Interviewer: What is the target?

Designer: A GIY-YIG domain-containing protein from Rhodospirillales, possibly just one domain of it.

Interviewer: The target sequence is: MAAAPPHKPGTVARPRRRGPALPDAGADEPAPEGLPPGRFIRDAGQAPDSPGAYLLLITLPAPLRVVLPRRAEVTLPPGRLLYAGSARGPGGLRARLARHLRTEKTPHWHIDRVTLAGTVQGAWVFPGGDECALVAALAHLRVPLPGFGSTDCRGCVSHLLAWPVEDGEL

Our starting design, a 76-residue minibinder, is: NEEERRRREIFRALGFLDDLLAMQELGAPDEKIMRHLRAYAARNPDMPLLREYTDDAKKLKELFDKYEEMAREYRR

Backbone model:
């Protein structure tokens, strides 16, 4: 029964297979170089309710001043920022991403100030994944604010990365 | 130290409760939500406020707001 040779076939997934021509918003979002394969979602309901890691895509329209405890103030650059996080609480990836996508919320975590000042375009989701592995895969990207979001991770300089537009124009 | 430990406890609880509120917003059954809260309260006996709210999912927002207020005291 569970071996499921006939009912498990990836053939059912074929119509949804990575057709770059498919108008699926999640399938069309270009990923940063080095990122493991993941599905881009723009709505929390598209995420599973299981635990995993995610990479938020945030566009910041203007420079943002951020102060962390015991740190000098840093100005985050405008443009694209990436934030690597995990969802290990109740409701999994779906619940955690619903918070990040809300445009009205009282900020409690440092990431909230960034997501409220910018626009969360969506997130790549990695069920069962590890957010520190995402940061490691993106080690070539610049770190505008060391120590951001990495308190529980010993090997990461920061979970917030800058991902500038290659052309630099609008 | 004791103040820093309490701060971490408050923010951890706030994050947990926010995840429960998100589940509620997304339509998860009340009994599933309350099961999570009861389990969390059992694991955290030093947070007696949690136990006061394990009976009614309609009060979840009120519990979150209480932790939000506590968290505000540590943000300054």
């Amino acid at each position: 029964m569970a071996a499921a040779p006939p009912h498990k076939p990836g053939t059912v997934a074929r119509p949804r297979r990575r057709g770059p021509a498919l108008p699926d918003a999640g399938a069309d979002e270009p990923a940063p170089e080095g990122l493991p394969p993941g599905r881009f979602i723009r709505d929390a309901g598209q995420a599973p309710d299981s635990p995993g890691a995610y990479l938020l895509l945030i566009t910041l329209p203007a420079p943002l001043r951020v102060v962390l405890p015991r740190r000098a103030e840093v100005t985050l650059p405008p443009g694209r920022l990436l934030y690597a996080g995990s969802a290990r609480g109740p409701g999994g990836l779906r619940a955690r991403l619903a918070r990040h996508l809300r445009t009205e919320k009282t900020p409690h975590w440092h990431i909230d100030r960034v997501t409220l000042a910018g626009t969360v375009q969506g997130a790549w989701v990695f069920p069962g994944g590890d957010e520190c592995a995402l940061v490691a895969a993106l080690a070539h990207l610049r770190v505008p604010l060391p120590g951001f979001g990495s308190t529980d991770c010993r090997g990461c300089v920061s979970h917030l990365l800058a991902w500038p537009v290659e052309d630099g124009e609008l | 130290n004791e103040e820093e430990r309490r701060r971490r406890e408050i923010f951890r609880a706030l994050g947990f409760l926010d995840d429960l509120l998100a589940m509620q917003e997304l339509g998860a059954p009340d009994e599933k939500i309350m099961r999570h809260l009861r389990a969390y309260a059992a694991r955290n006996p030093d947070m007696p406020l949690l136990r006061e709210y394990t009976d009614d999912a309609k009060k979840l927002k009120e519990l979150f707001d209480k932790y939000e207020e506590m968290a505000r005291e540590y943000r300054r």

Where does it sit?

Designer: Mainly with its first helix against an arginine-rich target helix, around R94 to R99, and the loops carrying P90, R102, H108 and W109. All structures and outcomes here are computed by comparing modelled interfaces; none is measured. Each round is judged against the parent sequence, the best design so far.

Interviewer: What does D18N, in the binder's first helix, do to binding?

Designer: It is predicted to weaken it. Aspartate forms salt bridges with target R99 and R102. Asparagine hydrogen-bonds to R99 and touches W109, which apparently does not repay the lost charge pairing.

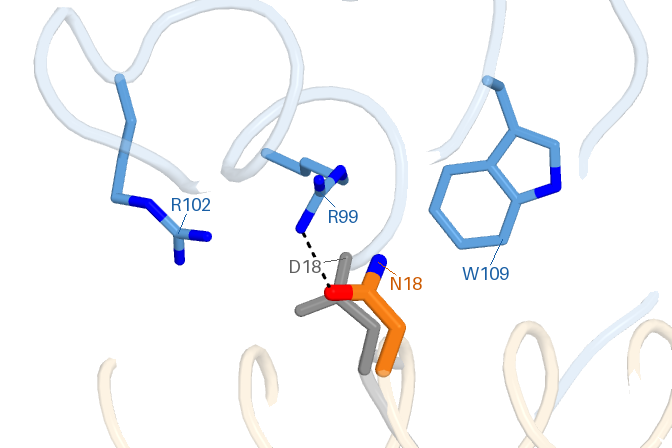
D18N near target R99, R102 and W109, with the old side chain gray, the new one orange and target residues blue. Here and below, any dashes link polar atoms that lie close in one sampled model; some don't hold up in repeat predictions, and the text doesn't count them.

Interviewer: True or false: D18W is predicted to bind less tightly than the parent sequence.

Designer: True, predicted binding drops. Tryptophan lies against target R99, K105, H108 and W109, but again both salt bridges go. We keep D18.

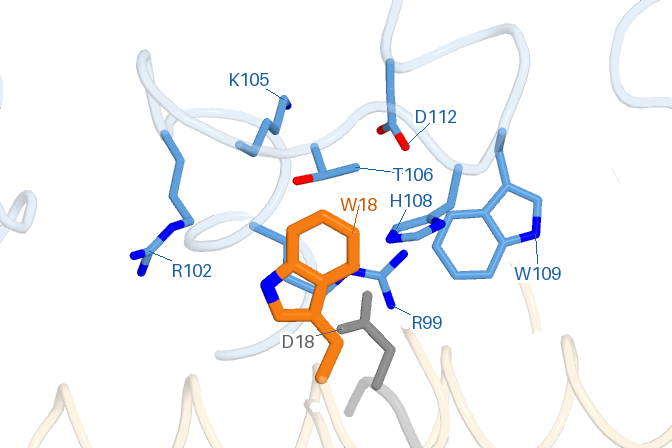
D18W among target R99, R102, K105, H108 and W109.

Interviewer: Would F16H be worth keeping?

Designer: Yes, modelled binding improves, and the swap enters the parent sequence. Both rings rest on target P90, so the contacts don't explain the gain. A smaller, more polar ring may suit that spot.

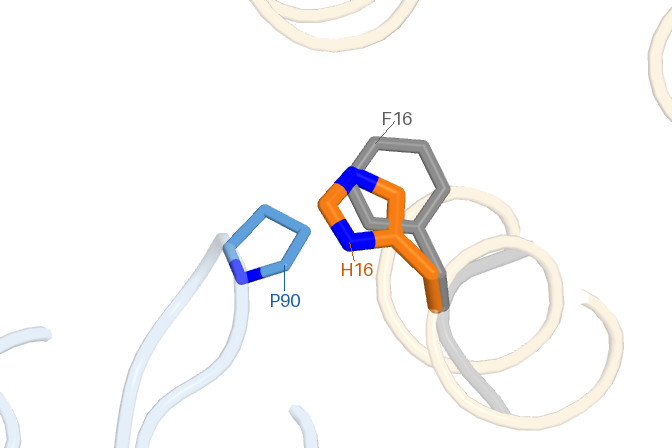
F16H beside target P90.

Interviewer: Is G15E predicted to bind less well than the parent sequence?

Designer: No, comparable binding is predicted. Glycine only grazes target R96 and W109, whereas glutamate packs against both and pairs with R96's charge. The binder shifts, and its L26 reaches target A98. These additions bring no net benefit, so G15 stays.

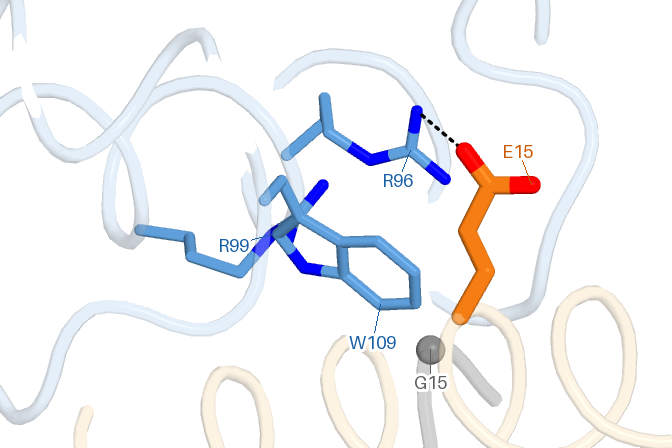
G15E with target R96, R99 and W109.

Interviewer: What do D18Y, L20Y and E25Y do together?

Designer: They weaken predicted binding greatly and are dropped. The original residues supply salt bridges to target R99 and R102 and packing on P90. With three bulky tyrosines there is no reliable placement of the binder, and no single swap can be blamed.

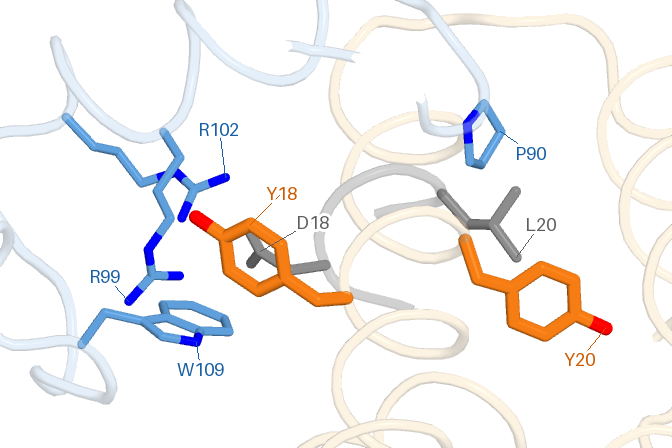
D18Y and L20Y laid onto the earlier pose, near target P90, R99, R102 and W109.

Interviewer: True or false: combining G15E, D18S and Y74A loosens modelled binding.

Designer: False; tighter binding is predicted, and all three are carried forward. E15 again pairs with target R96 and packs on W109. S18 gives up the aspartate's salt bridges and merely brushes R99 and W109, so charge at 18 is dispensable in this setting. Position 74, in the fourth helix, has no steady contact before or after. G15E alone makes little difference, but we cannot divide the credit further.

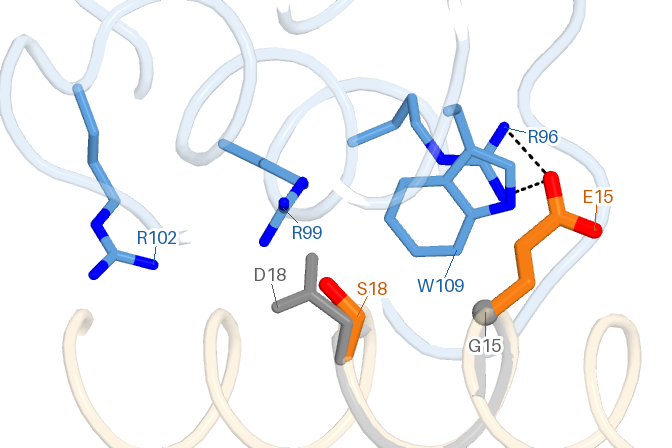
G15E and D18S near target R96, R99, R102 and W109.

Interviewer: Would E15H be worth adopting?

Designer: No, computed binding declines. Histidine packs on target W109 and hydrogen-bonds to it, but loses R96. Being mostly uncharged, it is probably a poorer partner for that arginine.

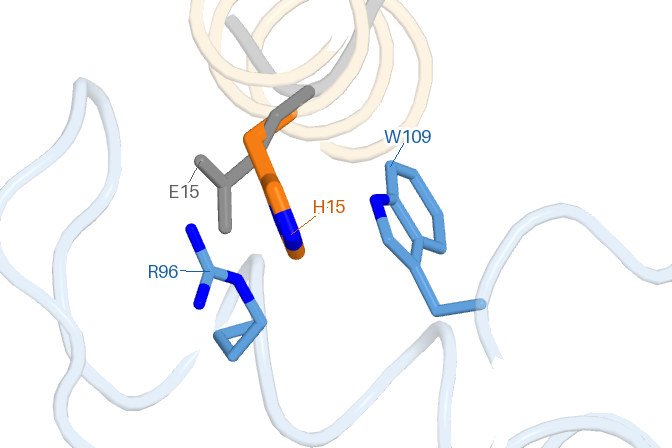
E15H with target R96 and W109.

Interviewer: Is E25G expected to bind less well?

Designer: Yes, the predicted binding is much weaker. In this parent sequence E25 only skims target R102; glycine makes no steady contact, and the binder moves. So light a contact hardly explains the drop. Glycine's flexibility may unsettle the first helix.

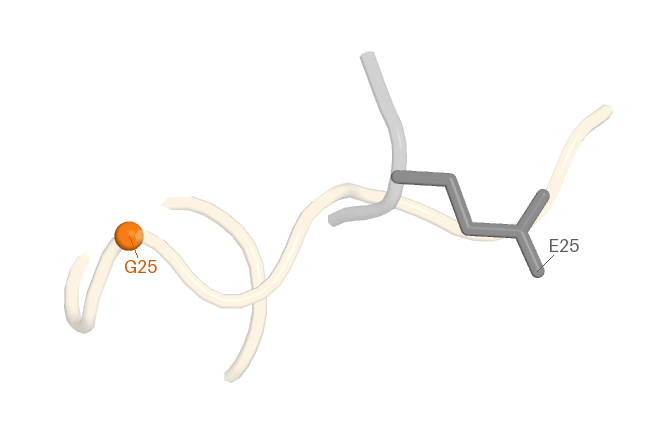
E25G, with the old binder laid onto the new pose and no target residue close enough to draw.

Interviewer: What does E15D do?

Designer: It strengthens predicted binding and joins the parent sequence. Aspartate keeps the salt bridge to target R96 and the packing on W109, though it no longer packs on R96. Binder L26 also gains target A98. Being one carbon shorter, the acid may let the helix seat better.

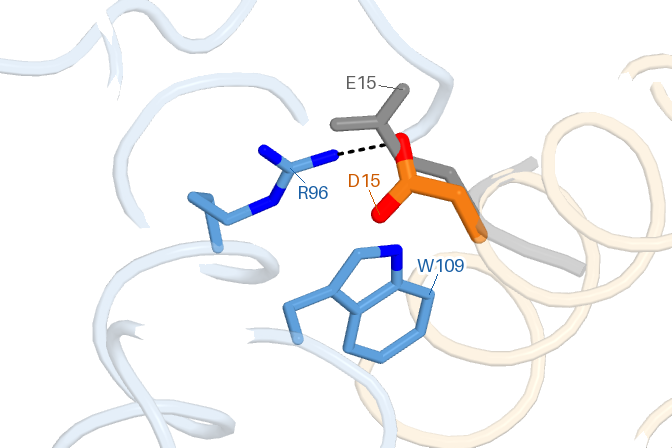
E15D beside target R96 and W109.

Interviewer: True or false: D15S is predicted to bind less tightly than this parent sequence.

Designer: True, computed binding falls. Serine still touches target W109, but the R96 salt bridge becomes a hydrogen bond, and binder L26 loses A98. Shortness alone seems insufficient without the charge, so D15 stays.

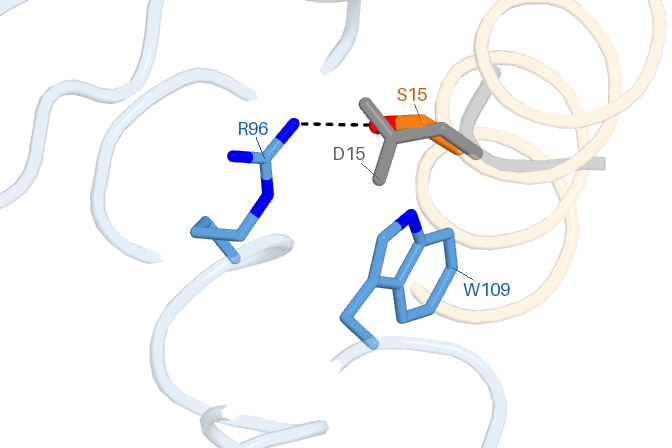
D15S beside target R96 and W109.

Interviewer: Would D19P, K32A and R75I be worth taking together?

Designer: No, modelled binding falls steeply. D19 packs on target P90 and pairs with R96, K32 in the second helix pairs with target D49, and R75 in the fourth grazes H108. The variant finds no dependable pose. Proline can disrupt a helix and two salt bridges are removed, but these effects cannot be separated.

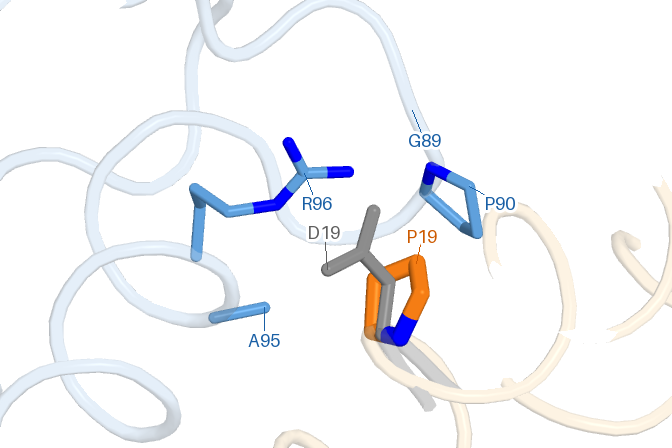
D19P laid onto the earlier pose, near target G89, P90, A95 and R96.

Interviewer: Would one anticipate a loss from L20M?

Designer: No, similar binding is expected. Methionine covers target P90 as leucine does, suggesting either hydrophobic side chain serves. We keep leucine.

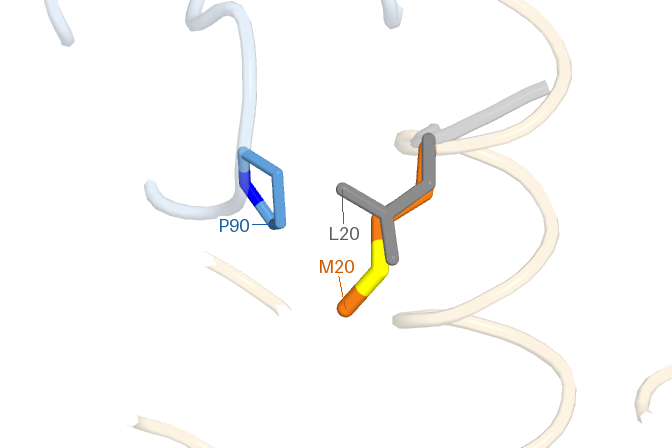
L20M against target P90.

Interviewer: What does L14V do to binding?

Designer: It weakens it sharply in the prediction. Leucine lies against the rings of target H108 and W109, while valine holds neither. Valine is shorter and less comfortable in a helix, so it probably lacks the reach needed here.

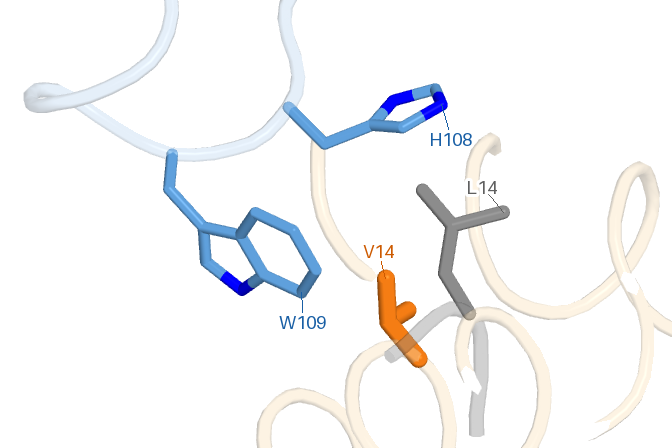
L14V near target H108 and W109.

Interviewer: True or false: D19F is expected to bind less tightly.

Designer: True, and the predicted loss is large. Phenylalanine packs on target A87, G89, P90 and R96, but forfeits the R96 salt bridge. Elsewhere, binder S18 gains R96 and W109, and binder F64 meets H108. Yet L14 loses H108, D15 loses W109, and K32 loses target D49. The bulky ring seems to rearrange the interface at the expense of better contacts.

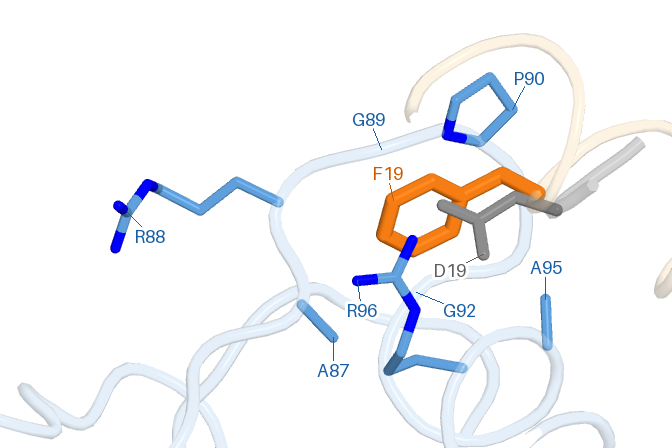
D19F among target A87, G89, P90, A95 and R96.

Interviewer: Would F11L be worth keeping?

Designer: Not especially; computed binding barely changes, so F11 remains. Both side chains sit at the fringe of target H108 and W109, where there is probably little to gain or lose.

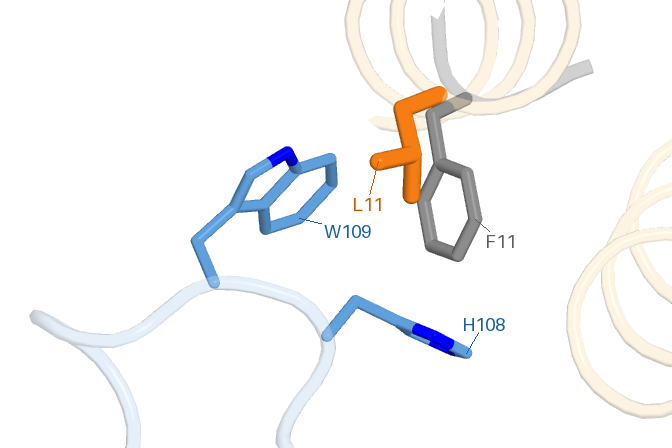
F11L near target H108 and W109.

Interviewer: Is L26D expected to bind less well?

Designer: Yes, its modelled binding is far weaker. Leucine packs on target R94 and A98. Aspartate makes no steady contact, and binder K32 loses target D49. Even beside an arginine, this spot appears to want nonpolar packing; arginine has a hydrocarbon stem as well as a charged tip.

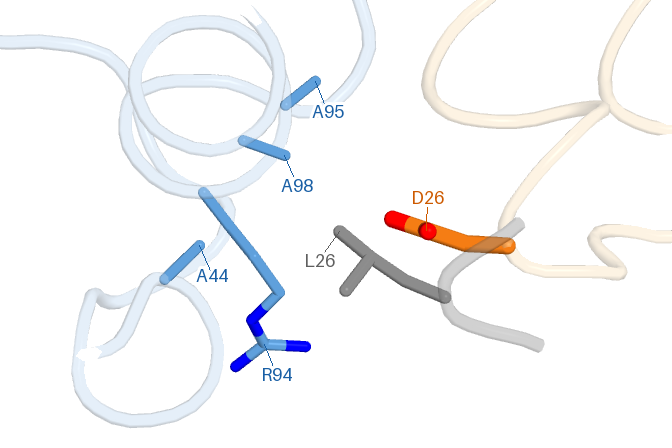
L26D near target A44, R94, A95 and A98.

Interviewer: Which design comes out best overall?

Designer: The one carrying G15D, F16H, D18S and Y74A, with a confidently modelled interface and far better predicted binding than the start.

Its sequence is: NEEERRRREIFRALDHLSDLLAMQELGAPDEKIMRHLRAYAARNPDMPLLREYTDDAKKLKELFDKYEEMAREARR

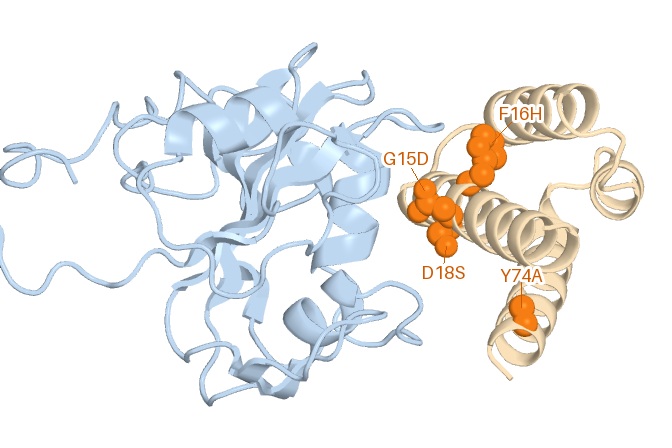
The final complex, target pale blue and binder pale orange, with side chains that differ from the start as orange spheres.

Interviewer: So what does this target want from a binder?

Designer: The predictions favor a helix that combines well-placed acids with nonpolar packing. Aspartates at binder positions 15 and 19 pair with target R96. Leucine at 14 reaches H108 and W109, and leucine at 26 covers R94 and A98. Around target P90, the predictions favor histidine over phenylalanine at 16 and accept leucine or methionine at 20. Serine at 18 works as part of a combination, and E25, which pairs with R102 in the final model, is best retained.

Binder A22, M23, H36 and E68 and the pairing of K32 with target D49 complete the interface, though none is tested alone.

The predictions argue against valine at 14, histidine or serine at 15, asparagine or tryptophan replacing the acid at 18, phenylalanine at 19, glycine at 25 and aspartate at 26. Extra contacts from a bulky ring are no sign of improvement when they cost existing ones.